A leucine flanked by two lysines, all on one face of a helix, marked the site considered here on the bacterial endoribonuclease VapD. The binder was a nanobody. All structures were predicted, and the verdicts on binding were computed from them rather than measured.

Target sequence: MYAISFDLDTEQLKQQYPNDSWQNAYDDIRKELMPLGFTWQQGSVYFGDENMNAVKCVLAAQVLSKAYPWFKSSVRDIRMLRIEDINDLSPAL

Starting nanobody: QLQLVESGGGLVQAGGSMRLSCAASRNSPLPLMGWHRQAPGKQRELVAKIFFETIAYADSVKGRFTISRDNTKNTVYLQMNSLKVEDTAVYYCAAWDIEDGLVYWGQGTQVTVSS

A model of the two together, with the target as the first chain:
């Protein structure tokens, strides 16, 4: 399975976002990624669907960057993750 | 330079059906294609998009509209059923061309739903 994880520089985001409601950037990103086959998990982590692959992740990042001029300048870190296995740890608590 | 050509618009009665088509001028890779619409006095809104095999619809059209495409022709379709007067708008085809990274728009086709 593939996922996208990103971290925004909030100081850059405040400067680059087109209005004072810069926190809406997180909803903007969700609105762009979910129609491309991603599901929001928590923070800025999005899991891809069963058909997700590395090429689609790269293209989705490019679509997001073209949709929002503020995105590239506001990103501190963005990574594609290949997740081999996911295990629920709640039984261990 | 990619050109998108829409066809199939026109006048239809409420409850009726209509099928829109959009053909790309060349057979370049178009992983993201879709339909948007703009009603009088409103902003352009997403209707449906297809990203590889992933399909998404606006809530207002779910269950009534179906997007599909023919990858051999770089053609995307929008089947619109159970049409409402509120669906009256100019419908635009859009495609993202991977070769230059740009989004291209068609000229739009008018869909008018009469009561």
């Amino acid at each position: 399975m593939y996922a996208i994880s990103f971290d925004l520089d909030t100081e850059q985001l405040k400067q680059q976002y087109p209005n004072d409601s810069w926190q809406n950037a997180y909803d903007d990103i969700r609105k762009e990624l979910m129609p491309l086959g991603f599901t929001w998990q928590q923070g800025s982590v999005y899991f891809g669907d069963e058909n997700m692959n590395a090429v689609k992740c790269v293209l989705a990042a490019q679509v997001l960057s073209k949709a929002y001029p503020w995105f590239k300048s506001s990103v501190r870190d963005i990574r594609m993750l290949r997740i081999e296995d996911i295990n629920d740890l709640s039984p261990a608590l | 330079q990619l050109q998108l050509v829409e066809s199939g618009g026109g006048l239809v009665q409420a409850g009726g059906s209509m099928r829109l088509s959009c053909a790309a001028s060349r057979n370049s890779p178009l992983p993201l294609m879709g339909w948007h619409r703009q009603a009088p006095g409103k902003q352009r809104e997403l209707v449906a998009k297809i990203f590889f095999e992933t399909i998404a619809y606006a809530d207002s059209v779910k269950g009534r509209f179906t997007i599909s495409r023919d990858n051999t022709k770089n053609t995307v379709y929008l089947q619109m059923n159970s049409l409402k007067v509120e669906d009256t708008a100019v419908y635009y085809c859009a495609a993202w061309d991977i070769e230059d990274g740009l989004v291209y728009w068609g000229q739009g086709t008018q869909v008018t739903v009469s009561s």

That leucine was the target's L59, and the lysines were K56 and K66. Numbering runs sequentially along each chain, without an antibody scheme. The nanobody's binding loops are CDR1, CDR2 and CDR3.

## Round 1: positions 51 and 54

The starting nanobody, which had no reliably modelled contacts, received F to W at position 51 and T to Q at position 54, both in CDR2. Against that baseline, the pair lowered predicted affinity and was dropped. This variant's placement was also uncertain, so contacts could not explain the result.

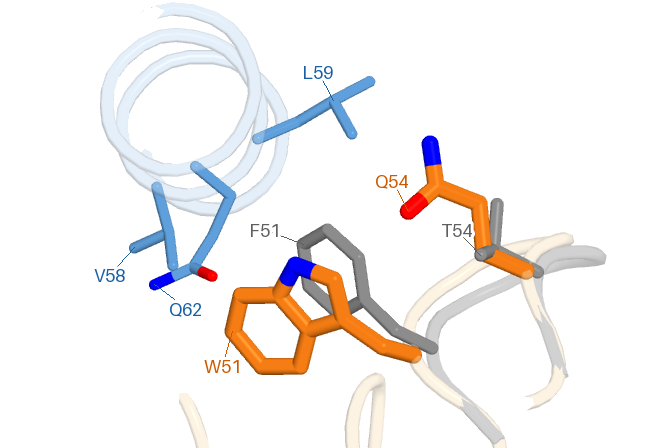
F to W at position 51 and T to Q at position 54 near target V58, L59 and Q62, with the old binder overlaid on the new pose (old side chains gray, new orange, target blue). Each close-up shows one of several predicted models, with close polar atoms joined by dashes; the discussion ignores those that don't recur across predictions.

## Round 2: positions 98 and 103

The starting design next took I to V at position 98 and V to Y at position 103, both in CDR3. Together they raised predicted affinity greatly and were carried forward. A credible complex emerged, with binder V98 against target L59 and binder Y103 against target V63. Better nonpolar packing probably helped, though neither mutation could be credited alone.

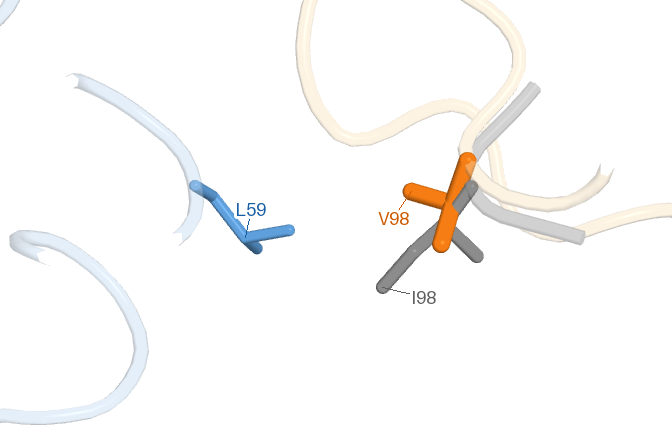
I to V at position 98, beside target L59.

## Round 3: positions 32 and 52

L to W at position 32, in CDR1, came with F to W at position 52. The leucine had touched target L36 and V63, and the phenylalanine target K56 and L59. The variant was predicted to fall far short of the best design so far and was discarded. It had no dependable placement, perhaps because one or both tryptophans crowded the interface.

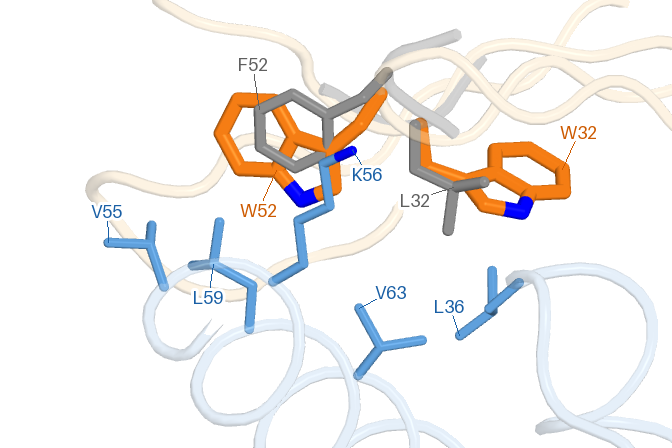
L to W at position 32 and F to W at position 52, overlaid on the earlier pose near target L36, V55, K56, L59 and V63.

## Round 4: position 52

F to V at position 52 removed the ring lying against target K56 and L59. Relative to the best design so far, predicted affinity fell sharply, so the binder kept F52. No clear binding mode remained, and valine was probably too short to cover the same surface.

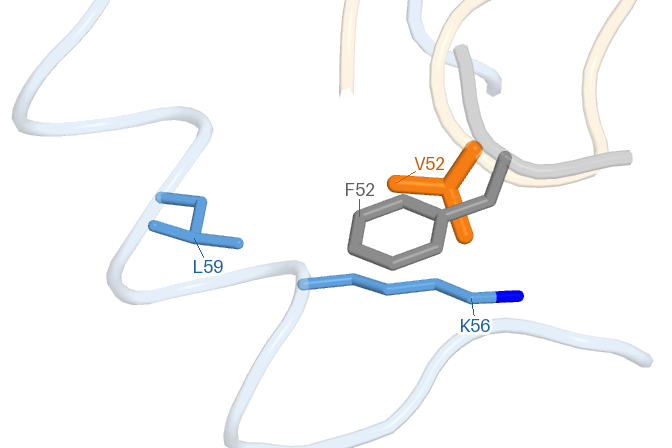
F to V at position 52, overlaid on the earlier pose beside target K56 and L59.

## Round 5: position 103

Y to W at position 103 enlarged the ring resting on target V63. This raised predicted affinity, and the mutation was kept. The tryptophan only grazed V63, but binder W96 gained packing against target K66 and lost it against L59. The benefit may therefore have come indirectly, through a shift in CDR3.

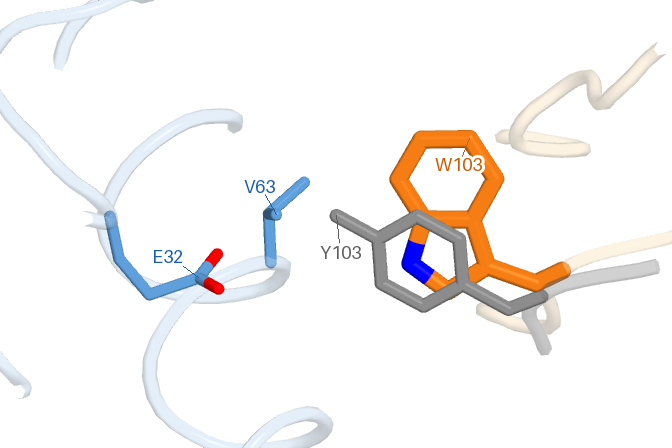
Y to W at position 103, with target E32 and V63.

## Round 6: positions 52 and 101

F to V at position 52 was paired with G to V at position 101, in CDR3. The phenylalanine had covered target K56 and L59, while the glycine had brushed target K66. With both in place, the binder appeared far weaker in prediction than the best design so far, and neither was kept. Its placement was unresolved. Valine at 52 had already been damaging alone, so the effect at 101 stayed unknown.

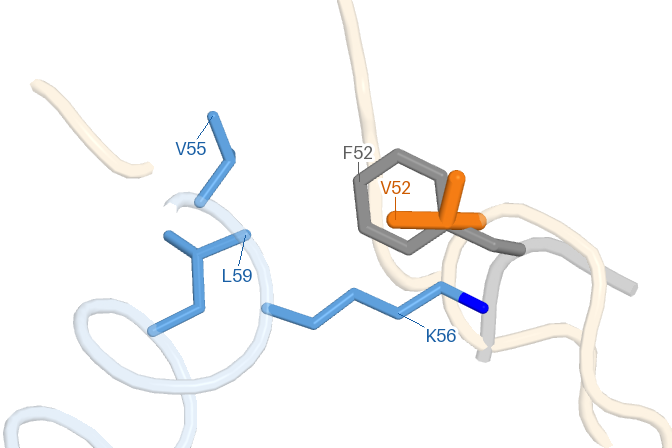
F to V at position 52, near target V55, K56 and L59.

## Round 7: position 103

W to L at position 103 replaced the ring that skimmed target V63. Compared with the best design so far, predicted affinity dropped steeply, and the tryptophan stayed. The complex became uncertain, which so light a contact hardly explained. An aromatic ring here may have supported the loop's shape.

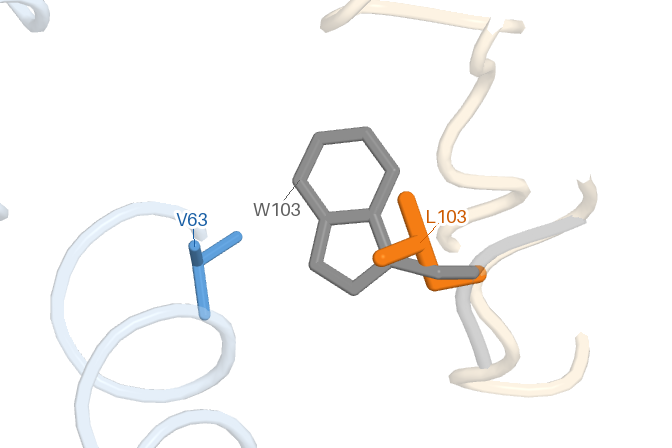
W to L at position 103, overlaid on the earlier pose beside target V63.

## Round 8: position 102

L to V at position 102 shortened a CDR3 side chain that leaned on target K66. It left predicted affinity about unchanged and was not adopted. Valine still reached K66, suggesting that leucine's extra length mattered little.

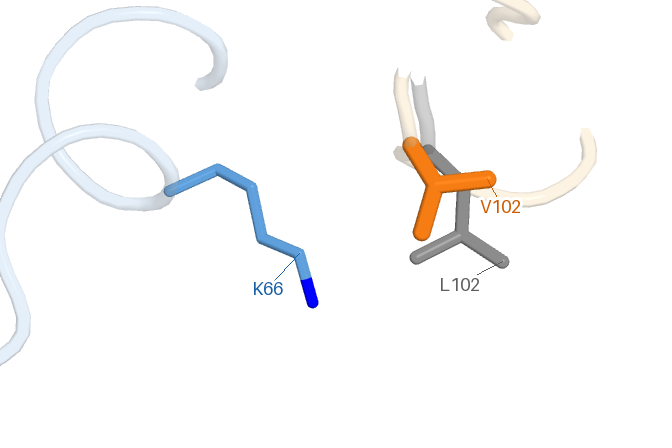
L to V at position 102, beside target K66.

## Round 9: positions 32 and 51

L to F at position 32 accompanied F to N at position 51. The old leucine had met target L36 and V63, and the old phenylalanine target L36, K56 and L59. This binder was predicted to trail the best design so far by a wide margin and was set aside. It lacked a trustworthy pose, possibly through crowding at 32, lost nonpolar surface at 51, or both.

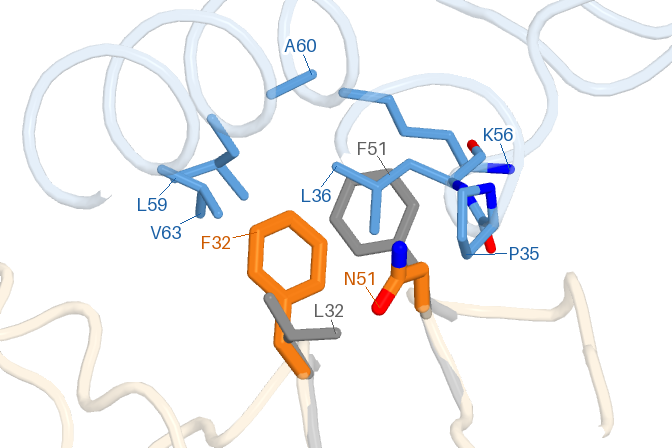
F to N at position 51 and L to F at position 32, overlaid on the earlier pose near target L36, K56, L59 and V63.

## Round 10: positions 51 and 96

F to D at position 51 was combined with W to Y at position 96, in CDR3. The phenylalanine had nestled among target L36, K56 and L59, and the tryptophan against Q62, V63 and K66. Against the best design so far, the pair greatly lowered predicted affinity and was rejected. No convincing complex formed. A charge at a largely nonpolar patch was a plausible cause, but the effects were not separated.

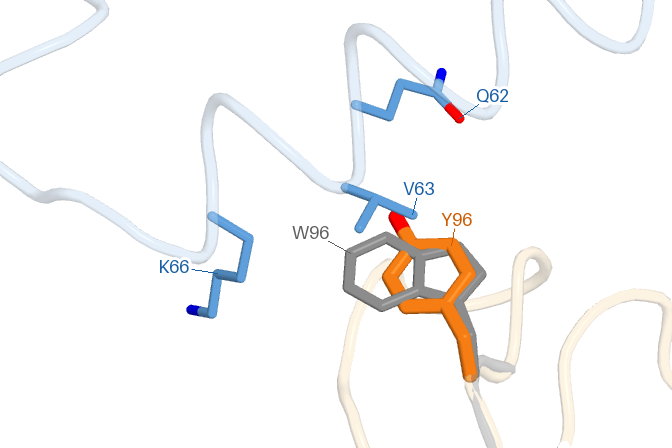
W to Y at position 96, overlaid on the earlier pose near target Q62, V63 and K66.

## Round 11: position 51

F to Y at position 51 added a hydroxyl to the ring contacting target L36, K56 and L59. The effect was a large fall in predicted affinity, so phenylalanine stayed. The binder could no longer be placed reliably. Perhaps the hydroxyl lacked room or a hydrogen-bonding partner.

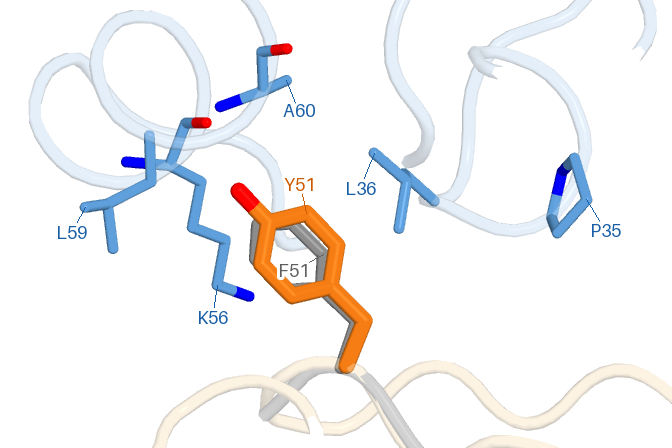
F to Y at position 51, overlaid on the earlier pose near target P35, L36, K56, L59 and A60.

## Round 12: position 51

F to V at position 51 put a small nonpolar group where the ring had met target L36, K56 and L59. The variant was predicted to bind far less well than the best design so far and was dropped. Its pose was doubtful too, suggesting that this spot needed phenylalanine's size and shape as well as its greasiness.

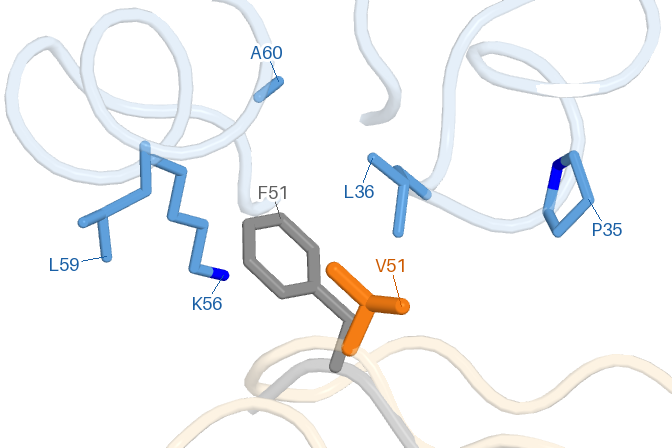
F to V at position 51, overlaid on the earlier pose near target P35, L36, K56, L59 and A60.

## Round 13: positions 31 and 102

P to N at position 31, in CDR1, came with L to N at position 102. The proline had just reached target L59, and the leucine had rested on target K66. Predicted affinity stayed near that of the best design so far, which was retained. Binder N31 made no consistent contact, while N102 hydrogen-bonded to K66. That bond may simply have offset lost packing.

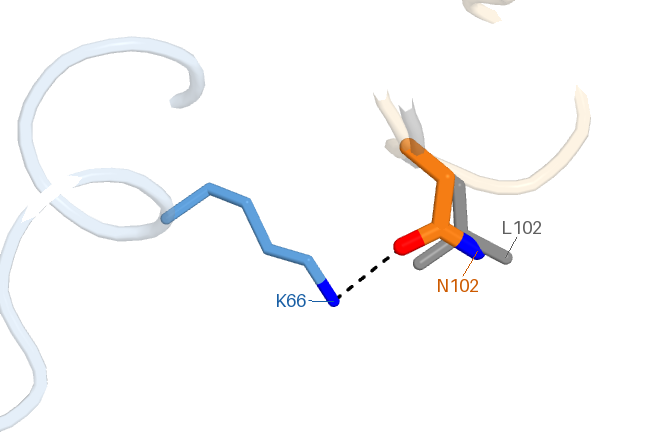
L to N at position 102, beside target K66.

## Round 14: position 102

L to D at position 102 placed a negative charge where leucine had touched target K66. It raised predicted affinity and was carried forward. Aspartate preserved the packing and added a salt bridge to K66. Since neither valine nor the asparagine-bearing pair had helped, charge pairing was the likely reason.

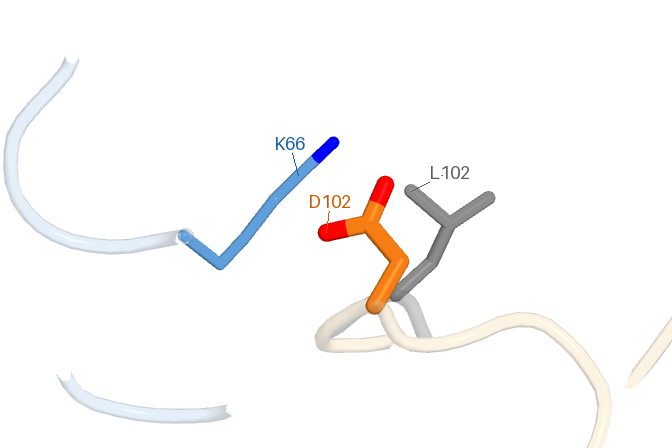
L to D at position 102, beside target K66.

## Round 15: position 100

D to K at position 100 reversed the charge of a CDR3 residue with no persistent target contact. The binder was then predicted to underperform the best design so far, so aspartate stayed. Lysine found no regular partner either, but binder L32 lost target L36 and V63, and binder E53 came near the like-charged target D49. The mutation may have shifted how the nanobody sat.

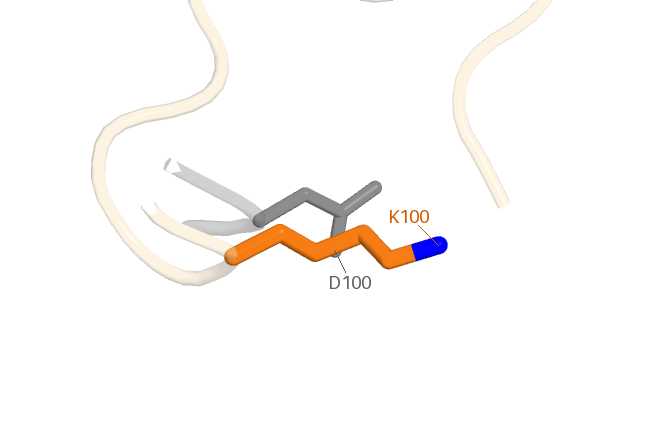
D to K at position 100, with no target residue close enough to be drawn.

## Round 16: position 96

W to Q at position 96 removed the broad ring spanning target Q62, V63 and K66. With the best design so far as baseline, predicted affinity fell heavily, and the mutation was discarded. No reliable arrangement survived, probably because flexible, polar glutamine could not replace that packing surface.

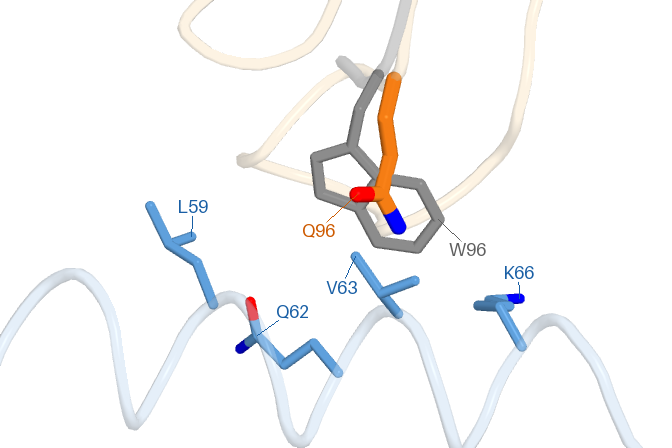
W to Q at position 96, near target L59, Q62, V63 and K66.

## What the predictions favored

The best design overall came from round 14 and was predicted to bind far better than the start. It carried I to V at position 98, L to D at position 102 and V to W at position 103.

Final nanobody: QLQLVESGGGLVQAGGSMRLSCAASRNSPLPLMGWHRQAPGKQRELVAKIFFETIAYADSVKGRFTISRDNTKNTVYLQMNSLKVEDTAVYYCAAWDVEDGDWYWGQGTQVTVSS

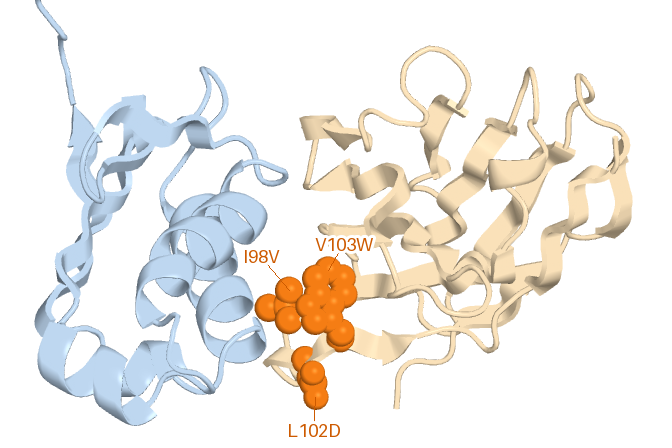
The whole final complex, with the target pale blue, the binder pale orange and side chains that differ from the start as orange spheres.

The predictions favored a closely fitted nonpolar core. Binder F51, F52 and V98 gathered around target L59, binder L32 covered target L36 and V63, and binder W96 lay across target Q62, V63 and K66. Position 103 favored an aromatic ring, with tryptophan ahead of tyrosine.

Around that core, they favored an acid at binder position 102 to pair with target K66. Binder E53 also formed a salt bridge with target K56 and a hydrogen bond with target N51, binder T54 hydrogen-bonded to target D49, and binder A56 touched target P35, though these residues were never varied alone.

The changes to avoid, by these predictions, were replacing either CDR2 phenylalanine, even with tyrosine at 51, removing the ring at 96 or 103, enlarging 32 and 52 together, and putting lysine at 100.